Helical minibinder variants against a Priestia response regulator

The binding site on this target, a two-component system response regulator from Priestia, poses a problem of mixed chemistry. Hydrophobic side chains on helices, strands and loops lie among charged groups and exposed backbone, and a binder must cover the former without stranding the latter. All structures and binding changes described here come from computational prediction, and none has been tested in the laboratory.

Target sequence, possibly a single domain of the protein: MASVLIVDDSPFIRQTLAQILQTSEYEVIGEAATGTEAVDKYRLLRPDLVIMDVTMPEMDGIQALKCIHSEFQDAQIVMCSTVSQQRMMVKAIESGAKDFIVKPFHQTTVLDTVHRLFRKPI

Starting binder sequence: NRELKEMLKALKKMIKEHAKAYEIVERLHEKAGGEERERLQELLDTMVDIAQIEDRIYMDVFRLYEAQ

Co-folded model of the target and the binder:
Amino acid sequence: MASVLIVDDSPFIRQTLAQILQTSEYEVIGEAATGTEAVDKYRLLRPDLVIMDVTMPEMDGIQALKCIHSEFQDAQIVMCSTVSQQRMMVKAIESGAKDFIVKPFHQTTVLDTVHRLFRKPI
Amino acid sequence: NRELKEMLKALKKMIKEHAKAYEIVERLHEKAGGEERERLQELLDTMVDIAQIEDRIYMDVFRLYEAQ
């Protein structure tokens, strides 16, 4: 069963994502509200997947992505942002994000995205 | 590959302009009421779907370019 760390400064978004993933074979093993907390919890929990918001206080999601990847090159990190932040999403893709989710998201978009990561690419 | 790099540049521009258009629709939606607001909400939802597709295309082309 694949483990997931959810990172978003909105408790509502974190709860929504957790509820979506609860209908699946994926287990949420931790949550974080900042990029700094995400890095710390990645080190502690070593999740199979991180779903991480781009915009957060203290350390943003792109900085956290780079920090985690510098230490754990195989980290699977899915970035999440709004349409208005698409420049940040392009930067995240270029920085090694494995996939992305655009807000506001549907349950099917989240599950399809996560399924793509655990289904081996050809 | 020069063509892949050119495509990435064009895709970045497309994504940027879509985001600008989305922001305009958001402002129209905020001012609107009734049926107009509902139709603008449908447009916003469609534009989120388009953004997801644009990002997918960008990622796929970027991975091709990186594999060079």

The 68-residue binder presents two helices. The first passes the target's Val83, Ser84, Gln86 and Val90, while the second reaches Ile93, Glu94 and the stretch from Lys98 to Pro104. Each step mutates the incumbent, the best design so far, and is compared with it. Mutations are always in the binder, and every residue numbered above 68 belongs to the target.

Step 1, Tyr22Gln/Glu26Gln, is expected to reduce affinity sharply. In the incumbent, Tyr22 on the first helix rests against the target's Val83, and Glu26 only grazes Ser84. The variant cannot be placed reliably on the target. Loss of the aromatic cover over Val83 is a plausible cause, although the two mutations are not separated.

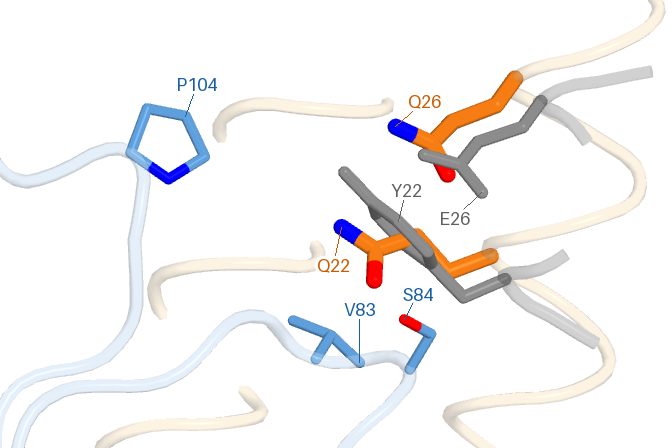
Tyr22Gln/Glu26Gln near the target's Val83, Ser84 and Pro104, with old side chains in gray, new ones in orange and target residues in blue. Throughout, dashed lines are the polar contacts of just the one model drawn; a bond that most other predictions lack is treated as absent in the text.

In step 2, Glu3Leu/Lys12Arg leaves the prediction about level, and the incumbent stays. Position 3 has no stable partner in either form. Arg12 reproduces the lysine's contact with Val90 and its salt bridge to Glu94, as suits another long, positive side chain. The binder's Lys16 also comes near the like-charged Arg87.

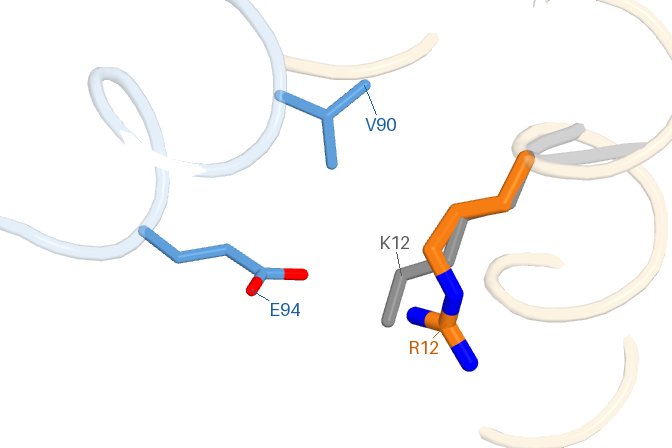
Lys12Arg beside the target's Val90 and Glu94.

Tyr22Leu/Asp49Tyr, in step 3, ranks far worse. Leu22 still touches Val83, and position 49 stays out of steady contact. However, the binder's Ala19, Glu23 and Val48 lose their contacts with Val83, Ser84 and Val102, respectively. Leucine may be a poor substitute for the ring in seating this end of the binder.

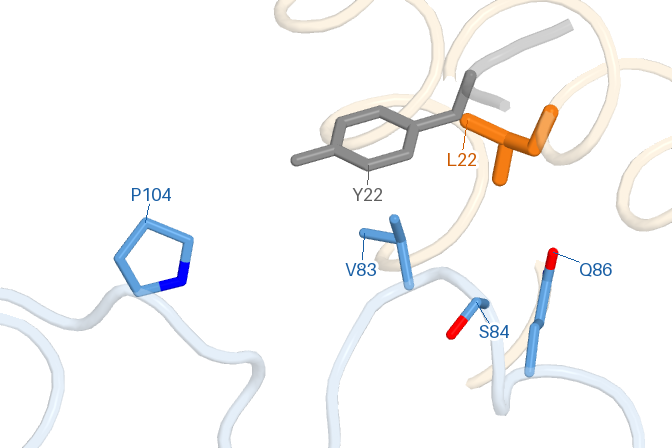
Tyr22Leu with the target's Val83, Ser84, Gln86 and Pro104.

Step 4, Ile15Gln/Met59Val, comes out behind in the prediction. Ile15 lies against Gln86 and Val90, whereas glutamine only brushes that surface. Met59, on the second helix, spans Ile93, Lys98, Asp99 and Phe100, but the shorter valine reaches only Ile93. Both changes thin the hydrophobic packing, which new contacts elsewhere apparently fail to offset.

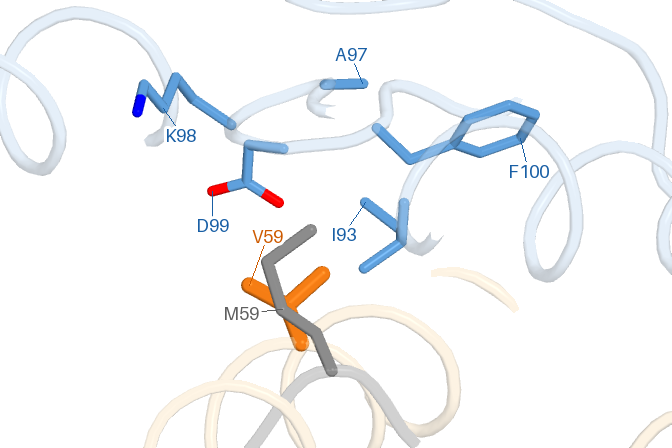
Met59Val with the target's Ile93 and Ala97 through Phe100.

For step 5, Tyr22Ile/Glu23Ser is predicted to be severely damaging. The original residues cover Val83 and Ser84, and their smaller replacements yield no dependable model of the complex. The result is consistent with a need for a ring at position 22, though shortening Glu23 may contribute.

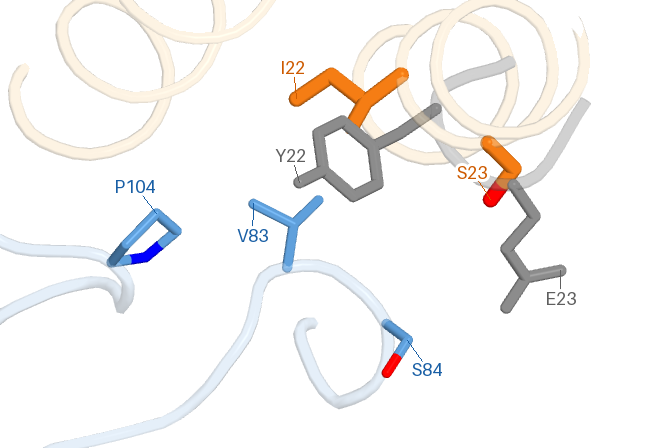
Tyr22Ile/Glu23Ser near the target's Val83, Ser84 and Pro104.

His18Gln/Gln52Met ranks much worse in step 6, with an uncertain binding mode. His18 makes only a glancing contact with Val83. Gln52, by contrast, lies on Phe100 and Val102 and hydrogen-bonds to the backbone of both. Methionine has no amide to pair with this strand, making it the likelier source of the loss.

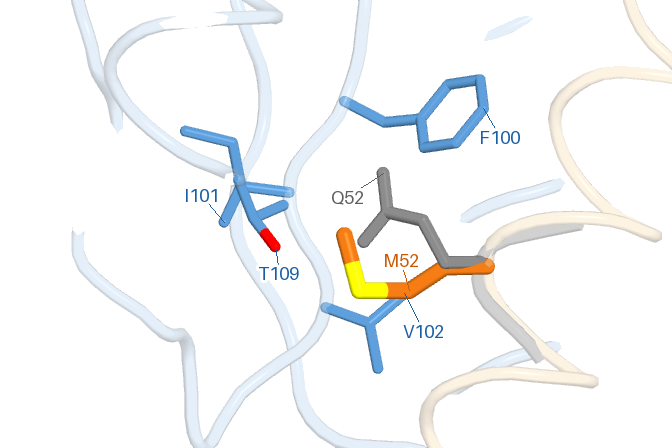
Gln52Met, laid onto the earlier design's pose, with the target's Phe100, Ile101, Val102 and Thr109.

Step 7, Ala19Glu/Phe62Met, is expected to reduce affinity. Position 19 moves its contact from Val83 to Ser84, which the binder's Glu23 no longer touches. Met62 keeps the phenylalanine's contact with Glu94 but loses Ile93. A new hydrogen bond from the binder's Glu54 to Gln86 seems insufficient to repay the lost nonpolar contacts.

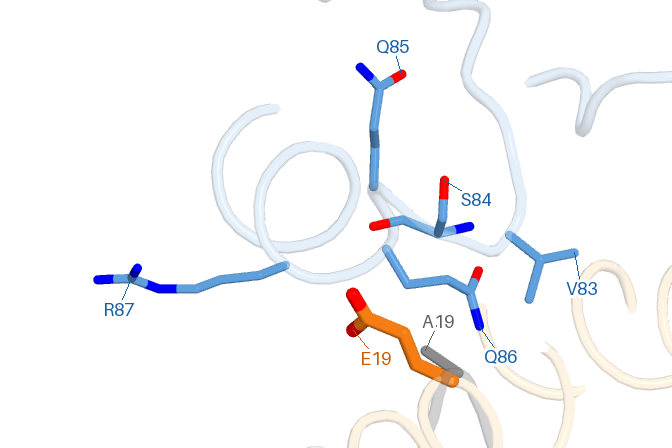
Ala19Glu with the target's Val83 through Arg87.

In step 8, Tyr22Leu/Met59Lys falls far behind in the prediction, and no convincing complex emerges. The pair removes the ring from Val83 and introduces a charge where methionine meets Ile93 and Phe100, near the positive Lys98. Because Tyr22Leu also appears in step 3, with a similar drop, the lysine's own cost is unclear.

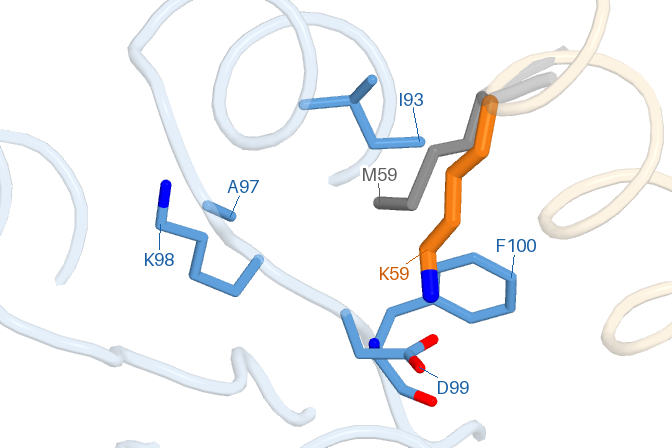
Met59Lys, laid onto the earlier design's pose, with the target's Ile93 and Ala97 through Phe100.

Val48Tyr/Phe62Arg, in step 9, is predicted to be highly damaging and gives no reliable placement. Val48 fits against Val102 and Pro104, where tyrosine may be too large. Arginine at position 62 could in principle pair with Glu94, but it gives up the ring that covers Ile93. The starting design remains the incumbent.

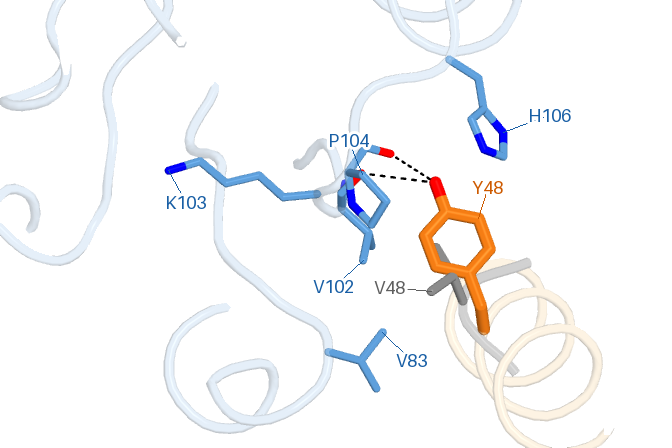
Val48Tyr with the target's Val83, Val102, Lys103, Pro104 and His106.

Step 10, Ala19Ile/Asp55Leu, is expected to enhance affinity and becomes the incumbent. Asp55 hydrogen-bonds to Gln86 but holds a charge against Phe100. Leucine gives up that bond and nestles among Gln86, Met89 and Phe100, probably a better match for a largely nonpolar site. Ile19 reaches Gln86 in place of Val83, and Glu23 now hydrogen-bonds to Ser84, while the Ile15 contact with Gln86 and the Ala51 contact with Val102 lapse. Neither mutation can be credited alone.

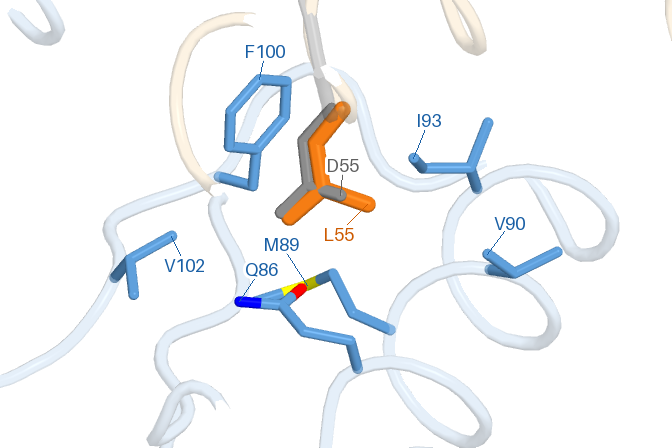
Asp55Leu among the target's Gln86, Met89, Val90, Ile93, Phe100 and Val102.

In step 11, Lys12Gln/Glu23Asp is predicted to be tolerated, without displacing the incumbent. Gln12 retains the contact with Val90 but loses the salt bridge to Glu94, suggesting that this ion pair contributes little. Asp23, though shorter than glutamate, preserves the hydrogen bond to Ser84.

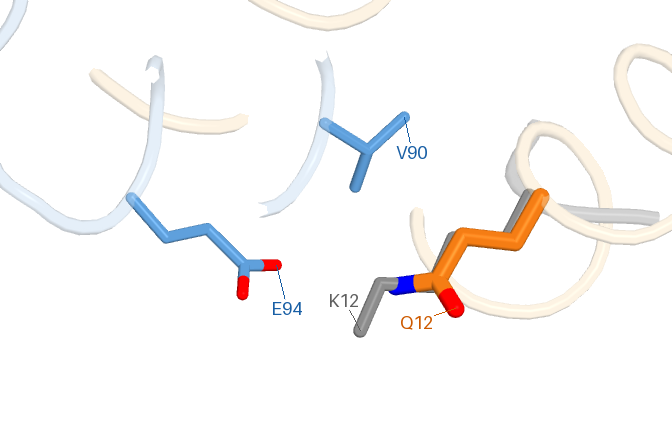
Lys12Gln beside the target's Val90 and Glu94.

Step 12, Leu55Arg/Arg56His, ranks far worse. Arg55 still touches Met89 and Phe100 and hydrogen-bonds to the Val83 backbone, but it returns a charge to this nonpolar site. His56 exchanges the arginine's salt bridge to Asp99 and contact with Phe100 for hydrogen bonds to Asp99 and Arg116. The binder's Gln52 and Tyr58 also lose packing on Phe100 and Val90, respectively, so the added polar bonds appear to be a poor trade.

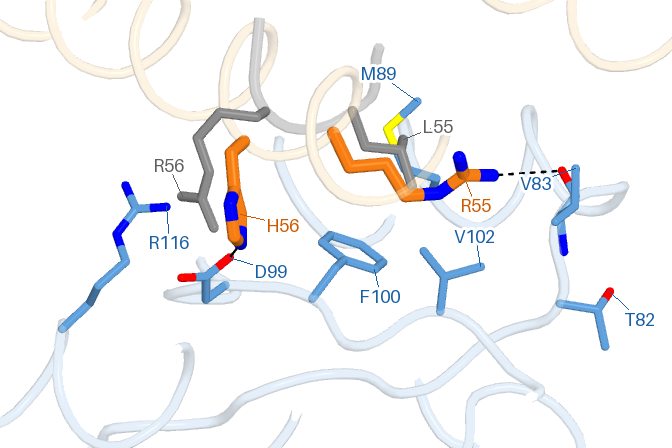
Leu55Arg/Arg56His with the target's Val83, Met89, Asp99, Phe100 and Arg116 among the residues drawn.

Tyr22Phe/Glu23Asp, in step 13, comes out about even in the prediction and is not carried forward. Phe22 stays on Val83, and Asp23 again bonds to Ser84. Set against the large losses in variants carrying glutamine, leucine or isoleucine at position 22, this suggests that the ring matters and its hydroxyl is dispensable.

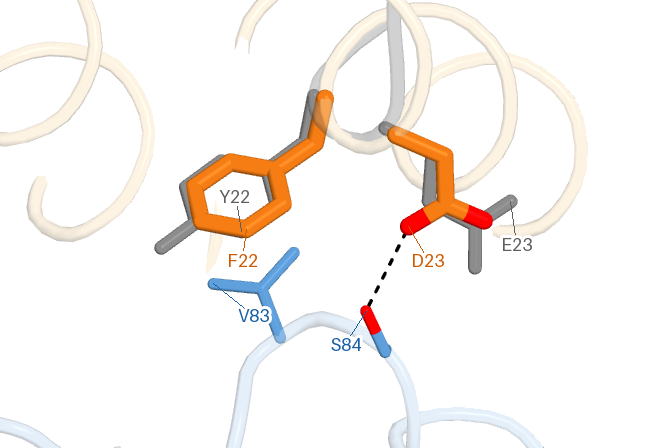
Tyr22Phe/Glu23Asp beside the target's Val83 and Ser84.

Step 14, Lys16Ser/Glu17Gly, is predicted to be advantageous and supplies the new incumbent. Neither original residue holds a steady contact. Ser16 just reaches Arg87, and Gly17 has no partner. Elsewhere, Ile15 regains Gln86 and Lys12 leaves Val90. Removing a positive charge near Arg87 may help, given the approach seen in step 2, but the contacts do not clearly explain the gain.

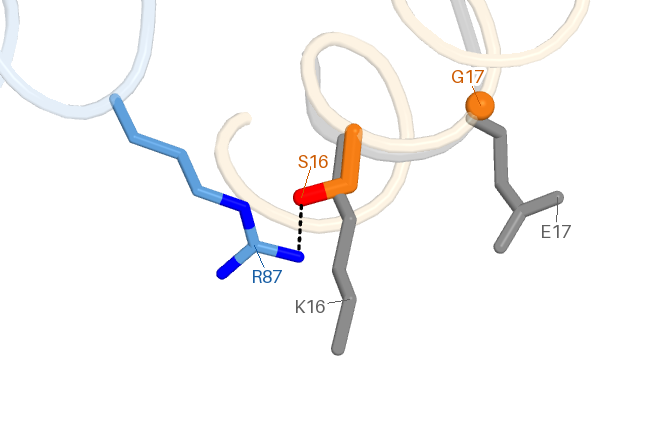
Lys16Ser/Glu17Gly near the target's Arg87.

For step 15, Asp45Asn/Phe62Tyr leaves predicted affinity essentially unchanged, and the incumbent stands. Position 45 remains without a stable partner. Tyr62 keeps the ring against Ile93 and Glu94 and adds a hydrogen bond to the Glu94 backbone, with no evident net benefit.

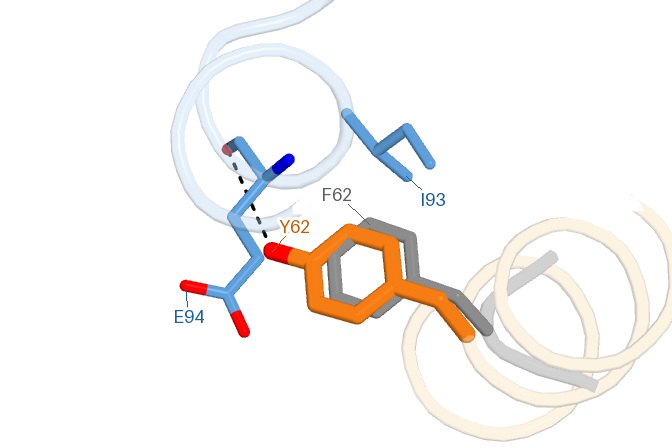
Phe62Tyr beside the target's Ile93 and Glu94.

Ile19Ala/Ala51Trp, in step 16, is expected to reduce affinity greatly. Ile19 spans Ser84, Gln86 and Arg87 in the incumbent, while alanine retains only Gln86. Trp51 extends beyond Val83 to Thr82, Gln86 and Val102, yet Glu23 loses its bond to Ser84, Val48 leaves Val83, and Gln52 loses its bond to the Phe100 backbone. The bulky indole may wedge the surfaces apart, compounding the loss of isoleucine.

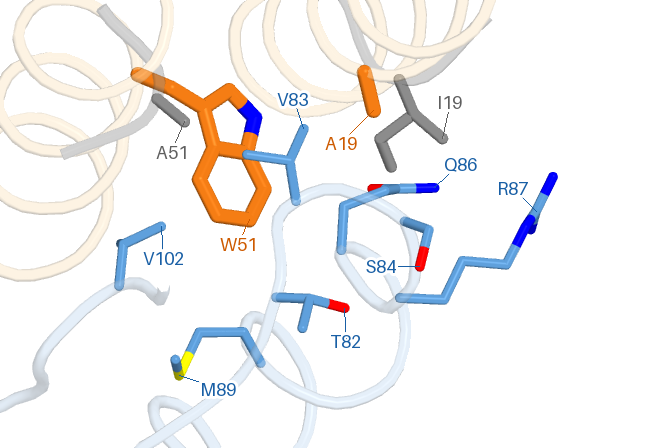
Ile19Ala/Ala51Trp with the target's Thr82, Val83, Ser84, Gln86, Arg87, Met89 and Val102.

Step 17, Arg56Glu/Met59Phe, comes out far behind in the prediction. Glu56 turns a like-charge approach to Arg116 into a salt bridge, but forfeits the one to Asp99. Phe59 keeps Ile93, Lys98 and Phe100 and also loses Asp99. Disengagement from that aspartate, or a rigid ring where a flexible chain fitted, could account for the drop.

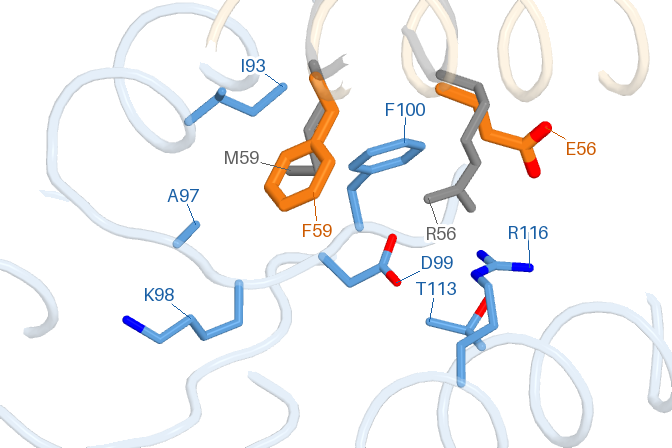
Arg56Glu/Met59Phe with the target's Ile93, Ala97 through Phe100, Thr113 and Arg116.

The best design overall is the incumbent from step 14, which carries Lys16Ser/Glu17Gly/Ala19Ile/Asp55Leu. It ranks far better than the start, and its interface is predicted with confidence.

Final binder sequence: NRELKEMLKALKKMISGHIKAYEIVERLHEKAGGEERERLQELLDTMVDIAQIELRIYMDVFRLYEAQ

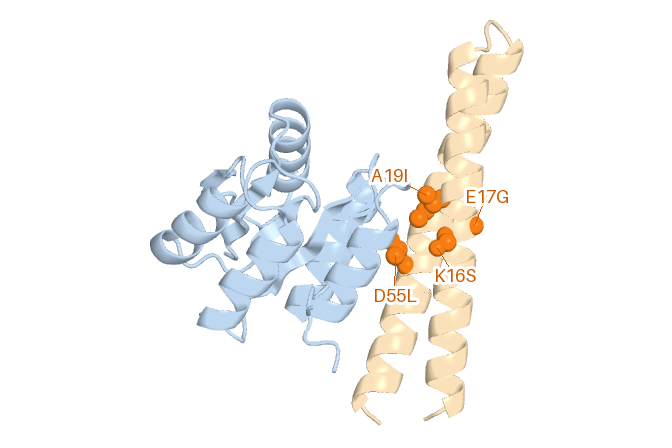
The final complex, with the target in pale blue, the binder in pale orange and side chains that differ from the start as orange spheres.

The predictions favor a continuous hydrophobic face anchored by a few polar contacts, although paired mutations leave each position's share inferred. On the binder's first helix, they favor isoleucine at positions 15 and 19 near the target's Gln86 and an aromatic ring at 22 over Val83. On the second, they favor leucine at 55 against Met89 and Phe100, flexible methionine at 59, and an aromatic ring at 62 over Ile93, with small residues at 48 and 51. The polar anchors to keep are Gln52, bonded to the Phe100 and Val102 backbone, and Arg56, paired with Asp99. Position 12 accepts lysine, arginine or glutamine, position 23 accepts either acid, and position 16 may be better uncharged. The changes to avoid, according to the predictions, are charge at 55 or 59, bulk at 48 or 51, and loss of the rings at 22 and 62.